# Minibinder mutations against a bacterial protein tyrosine phosphatase

Target phosphatase: MKQLLDSNLYVGAIEDLSQINKNNWSIVHATQTVHYKIFGWNRTTNKPNKNHPNYIYYEDENILSLNWVDGGAHLYKWTGPDTFIKILNFIDKWITKRKVLVHCDKGYSRSPSICLLYLAKRREVISKESFLSAKEDFVKIYPNYNPGGIGKYIRNNWNSIY

Starting minibinder: QIALLEETYKYGTEAQKLYRASPDKDSDEAIFIIEVVSKGVEIAESVMAEGKELGITDAQLDAAIANLDPEDKDFIEKGLPLAKAYIAREKAKQ

Structure prediction before any mutation:
């Protein structure tokens, strides 16, 4: 995992979960892999019900878990700007109290996109003028960033996510 | 049915590696392809892992694959040929 700008914000991948104590961290799980495990869902014998109140996300004091997939623009039809605002609010709520890890499966697209949004929109420590200007600043601190489909979504909705 | 998942995983993960290295990765076409491929890989990986964890037979796993949600089946069935075509195109550029 990588500490961003000497702050309490950390970006990572699913393997970084073994390095943290959930009692001392707040975590954004930007991956269906963890979200399904939380609810005991799978694709064979216990399929998720799309009407379940936590089908899209779950939040408690320690975690915000998102039903997100790698490259998943098809799934962003049910994820709107208000979901991103909720993610940024979760980070704001806990970052003054403890370390916050934002992770996805591999750390290329989903988790860095969330961190880019937070640093631009809430902390204003990178450019907030556009996604492209924010990305130009962000890749200097996280060169592994590959925006993918979530980056395209954020670019198209830049002014609606605050 | 099991072979479809194994091929989807094999070719889909290769396509994902090529996509991440591609100079064209921000194009609308590349993003569309990799979204379908990536969902197919996730479904294939999870179904194969579930079959191992549950200790079910190959026949039981074939039945579970046949009974996958239609949307999940669609991602696998469309994802495999998209992955193969994408690999061929990206390798031809090298």
């Amino acid at each position: 995992m990588k500490q961003l700008l000497d702050s309490n914000l950390y970006v990572g991948a699913i393997e970084d979960l073994s390095q943290i104590n959930k009692n001392n961290w707040s975590i954004v799980h930007a991956t269906q892999t963890v979200h399904y495990k939380i609810f005991g869902w799978n694709r064979t014998t216990n399929k998720p019900n799309k009407n379940h109140p936590n089908y899209i996300y779950y939040e408690d004091e320690n975690i915000l878990s998102l039903n997100w997939v790698d490259g998943g623009a098809h799934l962003y039809k049910w994820t709107g700007p208000d979901t991103f605002i909720k993610i940024l609010n979760f980070i704001d709520k806990w970052i003054t109290k403890r370390k916050v890890l934002v992770h996805c499966d591999k750390g290329y697209s989903r988790s860095p996109s969330i961190c880019l949004l937070y640093l631009a929109k809430r902390r204003e420590v990178i450019s907030k003028e556009s996604f492209l200007s924010a990305k130009e600043d962000f890749v200097k601190i996280y060169p592994n960033y590959n925006p993918g489909g979530i980056g395209k979504y954020i670019r198209n909705n830049w002014n609606s996510i605050y | 049915q099991i072979a479809l998942l194994e091929e989807t995983y094999k070719y889909g993960t290769e396509a994902q590696k090529l996509y991440r290295a591609s100079p064209d990765k921000d194009s609308d076409e590349a993003i569309f392809i990799i979204e379908v491929v990536s969902k197919g890989v996730e479904i294939a990986e999870s179904v194969m892992a579930e079959g191992k964890e549950l200790g079910i037979t190959d026949a039981q796993l074939d039945a579970a694959i046949a009974n996958l949600d239609p949307e999940d089946k669609d991602f696998i069935e469309k994802g495999l040929p998209l992955a193969k075509a994408y690999i061929a195109r990206e390798k031809a550029k090298q």

All structures and binding outcomes here are computational estimates, and none has been measured.

## Round 1

The starting design is the first parent, meaning the best design so far. What does F32H do in its helix 2?

Prediction: Predicted affinity decreases sharply, and the parent stays. Binder F32 has no consistent target contact, and the variant cannot be placed reliably on the target, so contacts do not explain the drop.

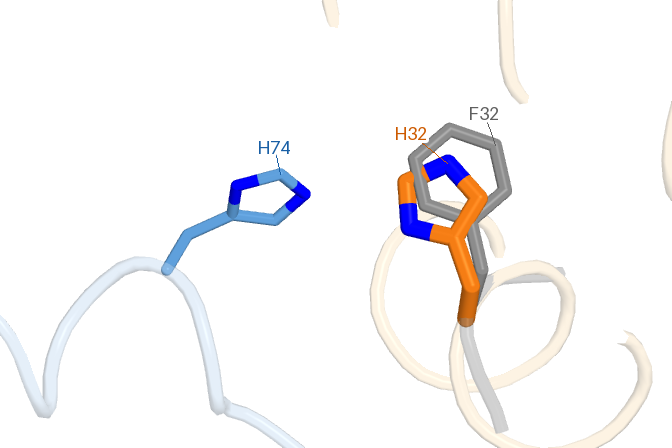
F32H near target H74, overlaid on the parent's pose, with the old side chain gray, the new one orange and target residues blue. Dashes in these pictures mark polar contacts in a single prediction; only those that persist from model to model count as bonds in the text.

## Round 2

How does Y19H, in helix 1, compare with the parent?

Prediction: The two perform about equally in silico, so Y19 stays. The tyrosine only grazes target N146 and G148. Histidine hydrogen-bonds to N146, and binder I31 gains packing on G148, without an evident net benefit.

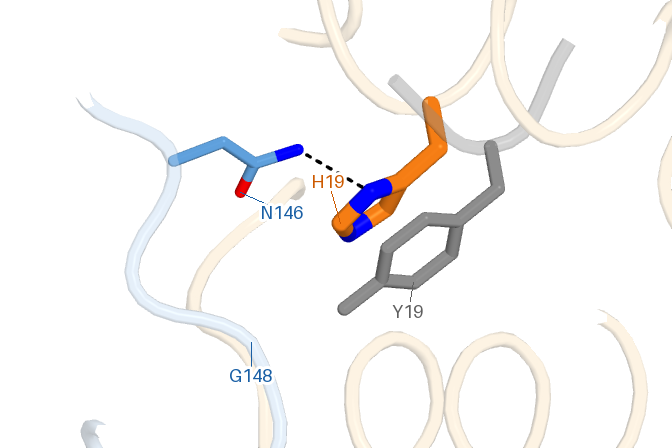
Y19H beside target N146 and G148.

## Round 3

What follows from E35Y in helix 2?

Prediction: The variant is predicted to bind far worse and is dropped. Binder E35 rests against target G71, a loop glycine. A bulky ring may fit poorly so near the target backbone, though the variant's pose is too uncertain to confirm this.

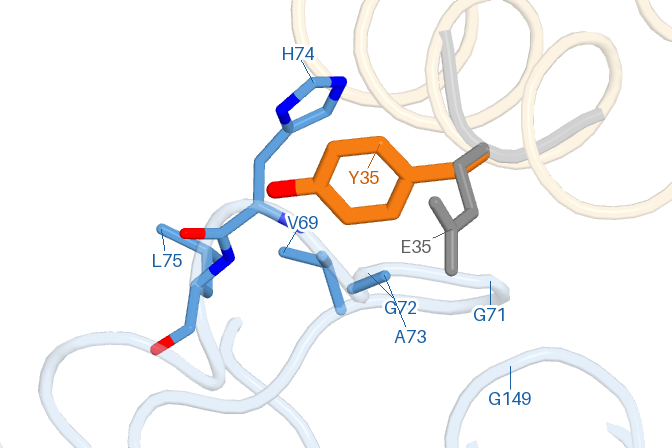
E35Y overlaid on the parent's pose, near target G71, H74 and L75.

## Round 4

What is the effect of E50L, further along helix 2?

Prediction: The predicted effect is negative, and E50 stays. This glutamate lies against target N42, R43 and T44, hydrogen-bonding to the backbone of the last two and to the T44 side chain. The variant has no dependable pose, but leucine's inability to accept those bonds is a likely cause.

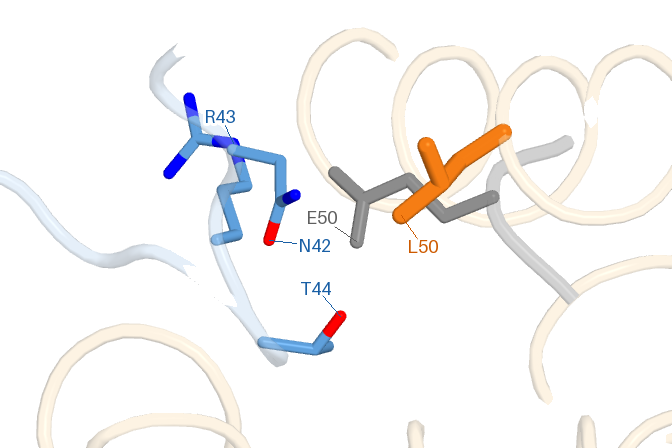
E50L with target N42, R43 and T44.

## Round 5

How does helix 2 respond to E42W+I43K?

Prediction: The pair underperforms in silico and is discarded. In the parent, E42 contacts target V69 and I43 contacts target R43. Lysine might repel that arginine, or tryptophan might crowd the site, but the pose is uncertain and neither mutation is tested alone.

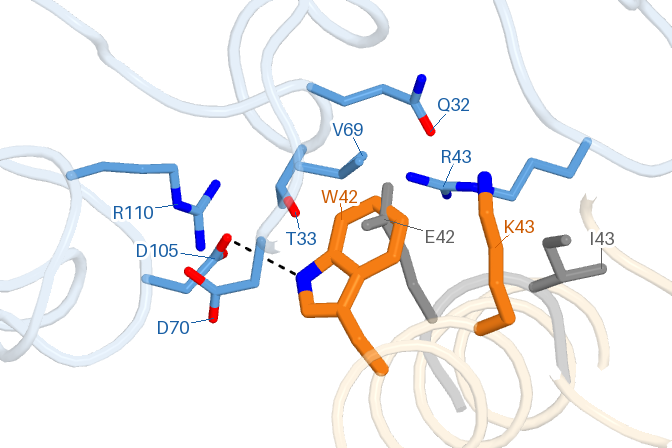
E42W+I43K among target residues including R43, V69 and D70.

## Round 6

What happens with K39A, in the middle of helix 2?

Prediction: Predicted affinity increases, and K39A joins the parent. The lysine holds a positive charge close to target R43, so its removal probably relieves repulsion. Alanine still touches target V69, and its backbone now hydrogen-bonds to that of target D70. Binder E35 gains contact with target H74, while binder E42 settles against D70 despite their like charges.

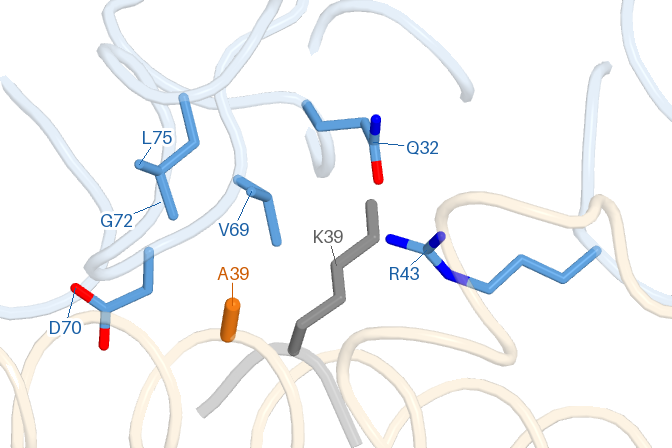
K39A near target R43, V69 and D70.

## Round 7

Does lengthening an acid in helix 2 with D28E matter?

Prediction: Predicted affinity is essentially unchanged, so D28 remains. Aspartate only brushes target K152 in this parent, whereas glutamate lies against it and forms a salt bridge. Such a bridge may barely repay the cost of shedding water and ordering two flexible chains.

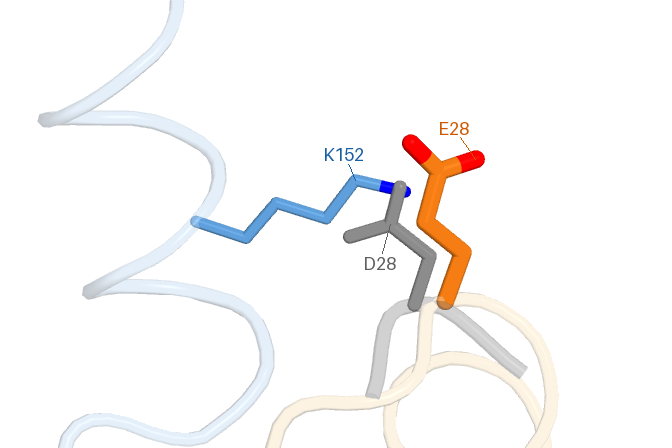
D28E beside target K152.

## Round 8

What does D72T do in helix 4?

Prediction: It is predicted to destabilize the complex and is not kept. Binder D72 forms a salt bridge with target R43, which neutral threonine scarcely reaches. Losing that charge partner probably explains the result, although binder E35 also loses packing against target H74 and L75.

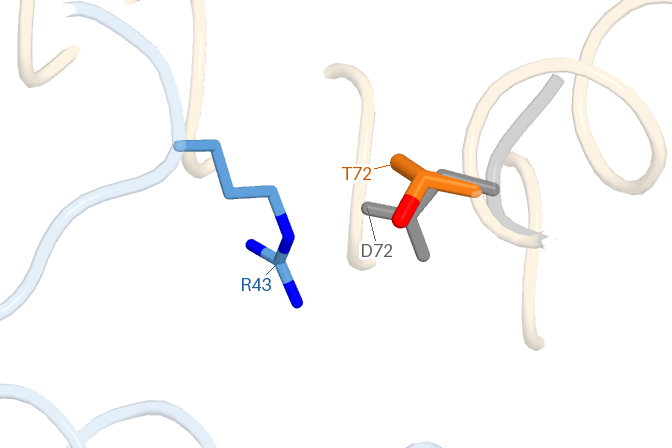
D72T beside target R43.

## Round 9

Back at position 32 in helix 2, how does F32D fare?

Prediction: It outperforms the parent in silico and is carried forward. Where phenylalanine has no lasting contact, aspartate forms a salt bridge with target K152. Some packing is lost elsewhere, on target V69 and L75. Since histidine fares badly here, the benefit seems to come from adding negative charge rather than simply removing phenylalanine.

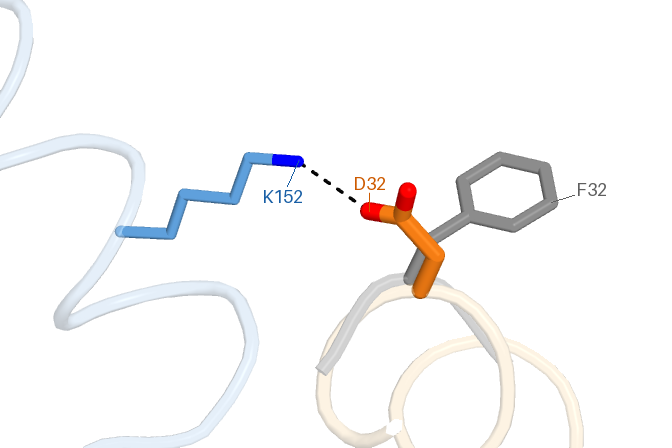
F32D beside target K152.

## Round 10

What if E50Y puts an aromatic ring with a hydroxyl on helix 2?

Prediction: The predicted effect is strongly negative, so the parent stands. Tyrosine touches target N42 and T45 and hydrogen-bonds to T45, but gives up glutamate's bonds to target R43 and T44. One hydroxyl apparently cannot replace a carboxylate that grips the loop at several points.

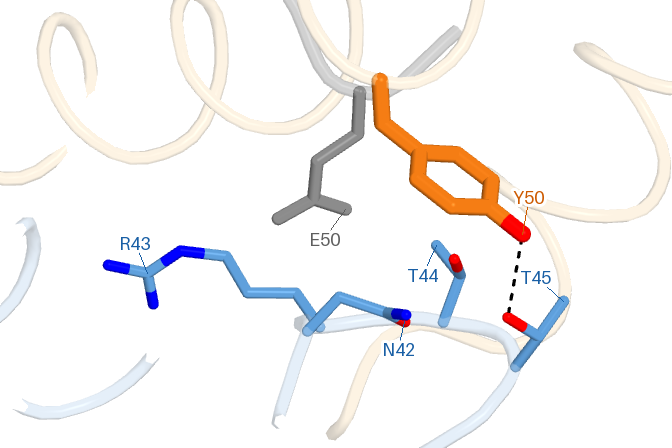
E50Y with target N42, R43, T44 and T45.

## Round 11

What comes of E35Y+S46W, both in helix 2?

Prediction: Predicted affinity decreases, and neither mutation is kept. Binder Y35 adds packing on target L75 but lacks glutamate's hydrogen bond to target H74. Binder W46 spreads over target Q32, T33, Y36 and R43, where serine only skims R43. Meanwhile, binder R20 loses its packing against target Y108 and N146. The added bulk may disturb the overall fit, but the two effects cannot be separated.

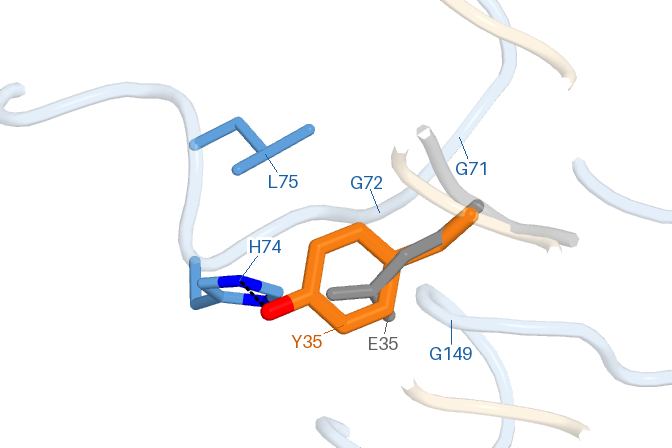
E35Y near target G71, H74, L75 and G149.

## Round 12

How do the charge reversals K25D+E50R, in a loop and helix 2 respectively, affect the complex?

Prediction: They are predicted to destabilize it greatly and are rejected. The binder adopts a different pose. Its K25 hydrogen bond to target N146 gives way to a glancing contact with target K77, and R50 finds no steady partner. Losing the E50 bonds fits rounds 4 and 10, though K25D may contribute.

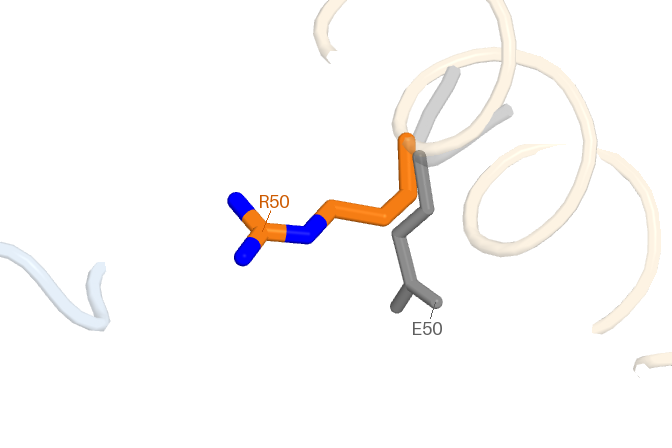
E50R, with the parent overlaid on the variant's pose.

## Round 13

What is the result of V47R in helix 2?

Prediction: The variant is predicted to bind worse, so V47 stays. Valine sits against target R43. Arginine keeps that contact and adds a hydrogen bond to the R43 backbone, but brings positive charge near target K47, and binder L68 loses its packing on R43. These costs plausibly outweigh the new bond.

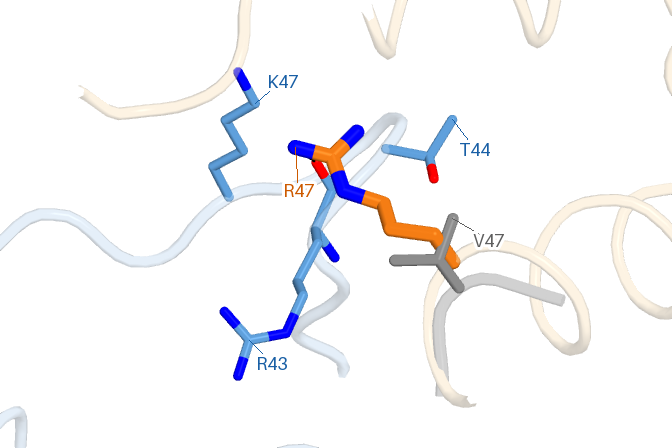
V47R with target R43, T44 and K47.

## Round 14

Does I56M, in the loop after helix 2, make a difference?

Prediction: The predicted effect is positive, and this variant becomes the parent. Isoleucine makes no consistent contact, whereas methionine reaches target T44, probably helped by its longer, flexible chain. Binder E42 also gains a salt bridge with target R43, while contacts with target N146 and G149 are lost.

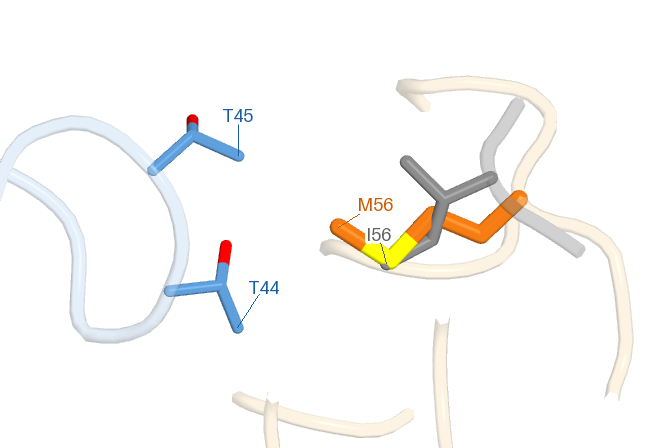
I56M beside target T44 and T45.

## Round 15

What happens when A39I enlarges position 39 in helix 2?

Prediction: The variant is predicted to bind about as well, and A39 is retained. Isoleucine nestles against target V69 and G72, but the backbone bond to target D70 disappears, as does the bridge from binder E42 to target R43. Gains and losses appear to cancel.

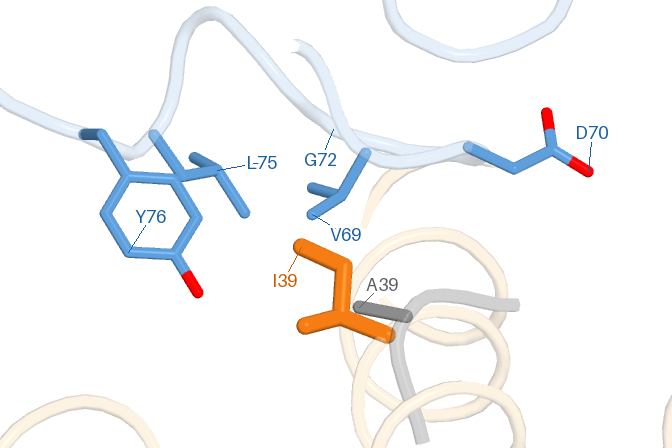
A39I near target V69, D70 and G72.

## Round 16

How does L68I fare in the loop before helix 4?

Prediction: The predicted effect is neutral, leaving L68 in place. Leucine leans on target R43, while isoleucine lightly touches target R43 and K47. The exact shape of this hydrophobic contact seems to matter little.

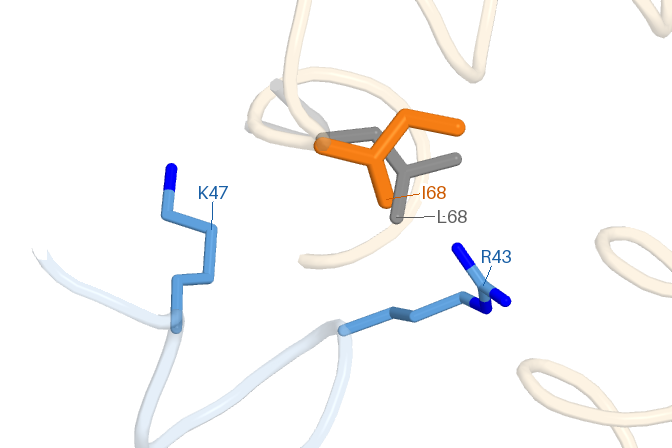
L68I with target R43 and K47.

## Round 17

What does I31H+E35S do in helix 2?

Prediction: The pair is predicted to stabilize the complex and is kept. Binder H31 preserves isoleucine's contacts with target G148 and K152 and adds G149. Binder S35 gives up glutamate's packing, but still hydrogen-bonds to target H74 and adds a bond to the target G71 backbone. Binder A39 and I43 both gain contact with target V69. The smaller serine may let the helix sit closer, but neither mutation can be credited alone.

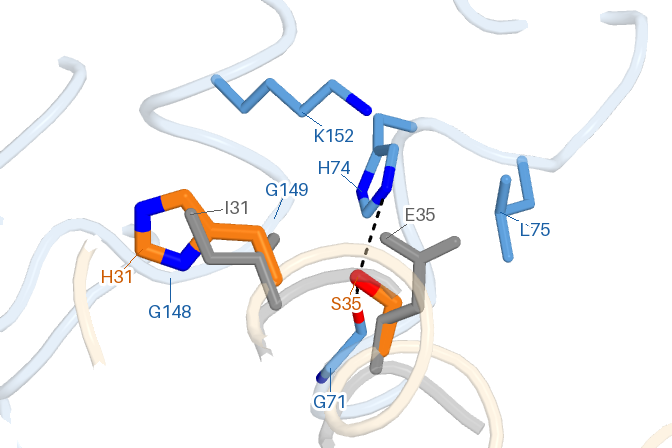
I31H+E35S near target G71, H74, G148, G149 and K152.

## What this target wants from a binder

The best design carries I31H+F32D+E35S+K39A+I56M and is predicted to bind far better than the start.

Final sequence: QIALLEETYKYGTEAQKLYRASPDKDSDEAHDIISVVSAGVEIAESVMAEGKELGMTDAQLDAAIANLDPEDKDFIEKGLPLAKAYIAREKAKQ

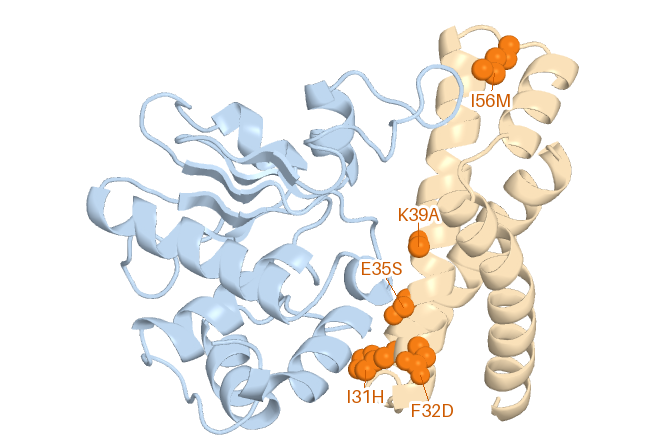
The final complex, with the target pale blue, the binder pale orange and side chains that differ from the start as orange spheres.

The predictions favor acids facing the target's basic patches. Binder E50 anchors the target's N42–T44 loop through hydrogen bonds, D72 pairs with target R43, and D32 pairs with target K152. Hydrophobic binder residues I43, V47, M56 and L68 pack around target R43 and T44.

Along target V69–H74, the predictions favor an uncharged residue at binder position 39, either alanine or isoleucine. They also favor a small hydrogen-bonding serine at 35, tested only together with histidine at 31.

They argue against replacing E50, neutralizing D72, placing positive charge at 39 or 47, and using histidine at 32 or tyrosine at 35. Tryptophans at 42 and 46 are suspect, though each appears only in a double mutant. Extra contacts alone, as at binder positions 19 and 28, need not raise predicted affinity.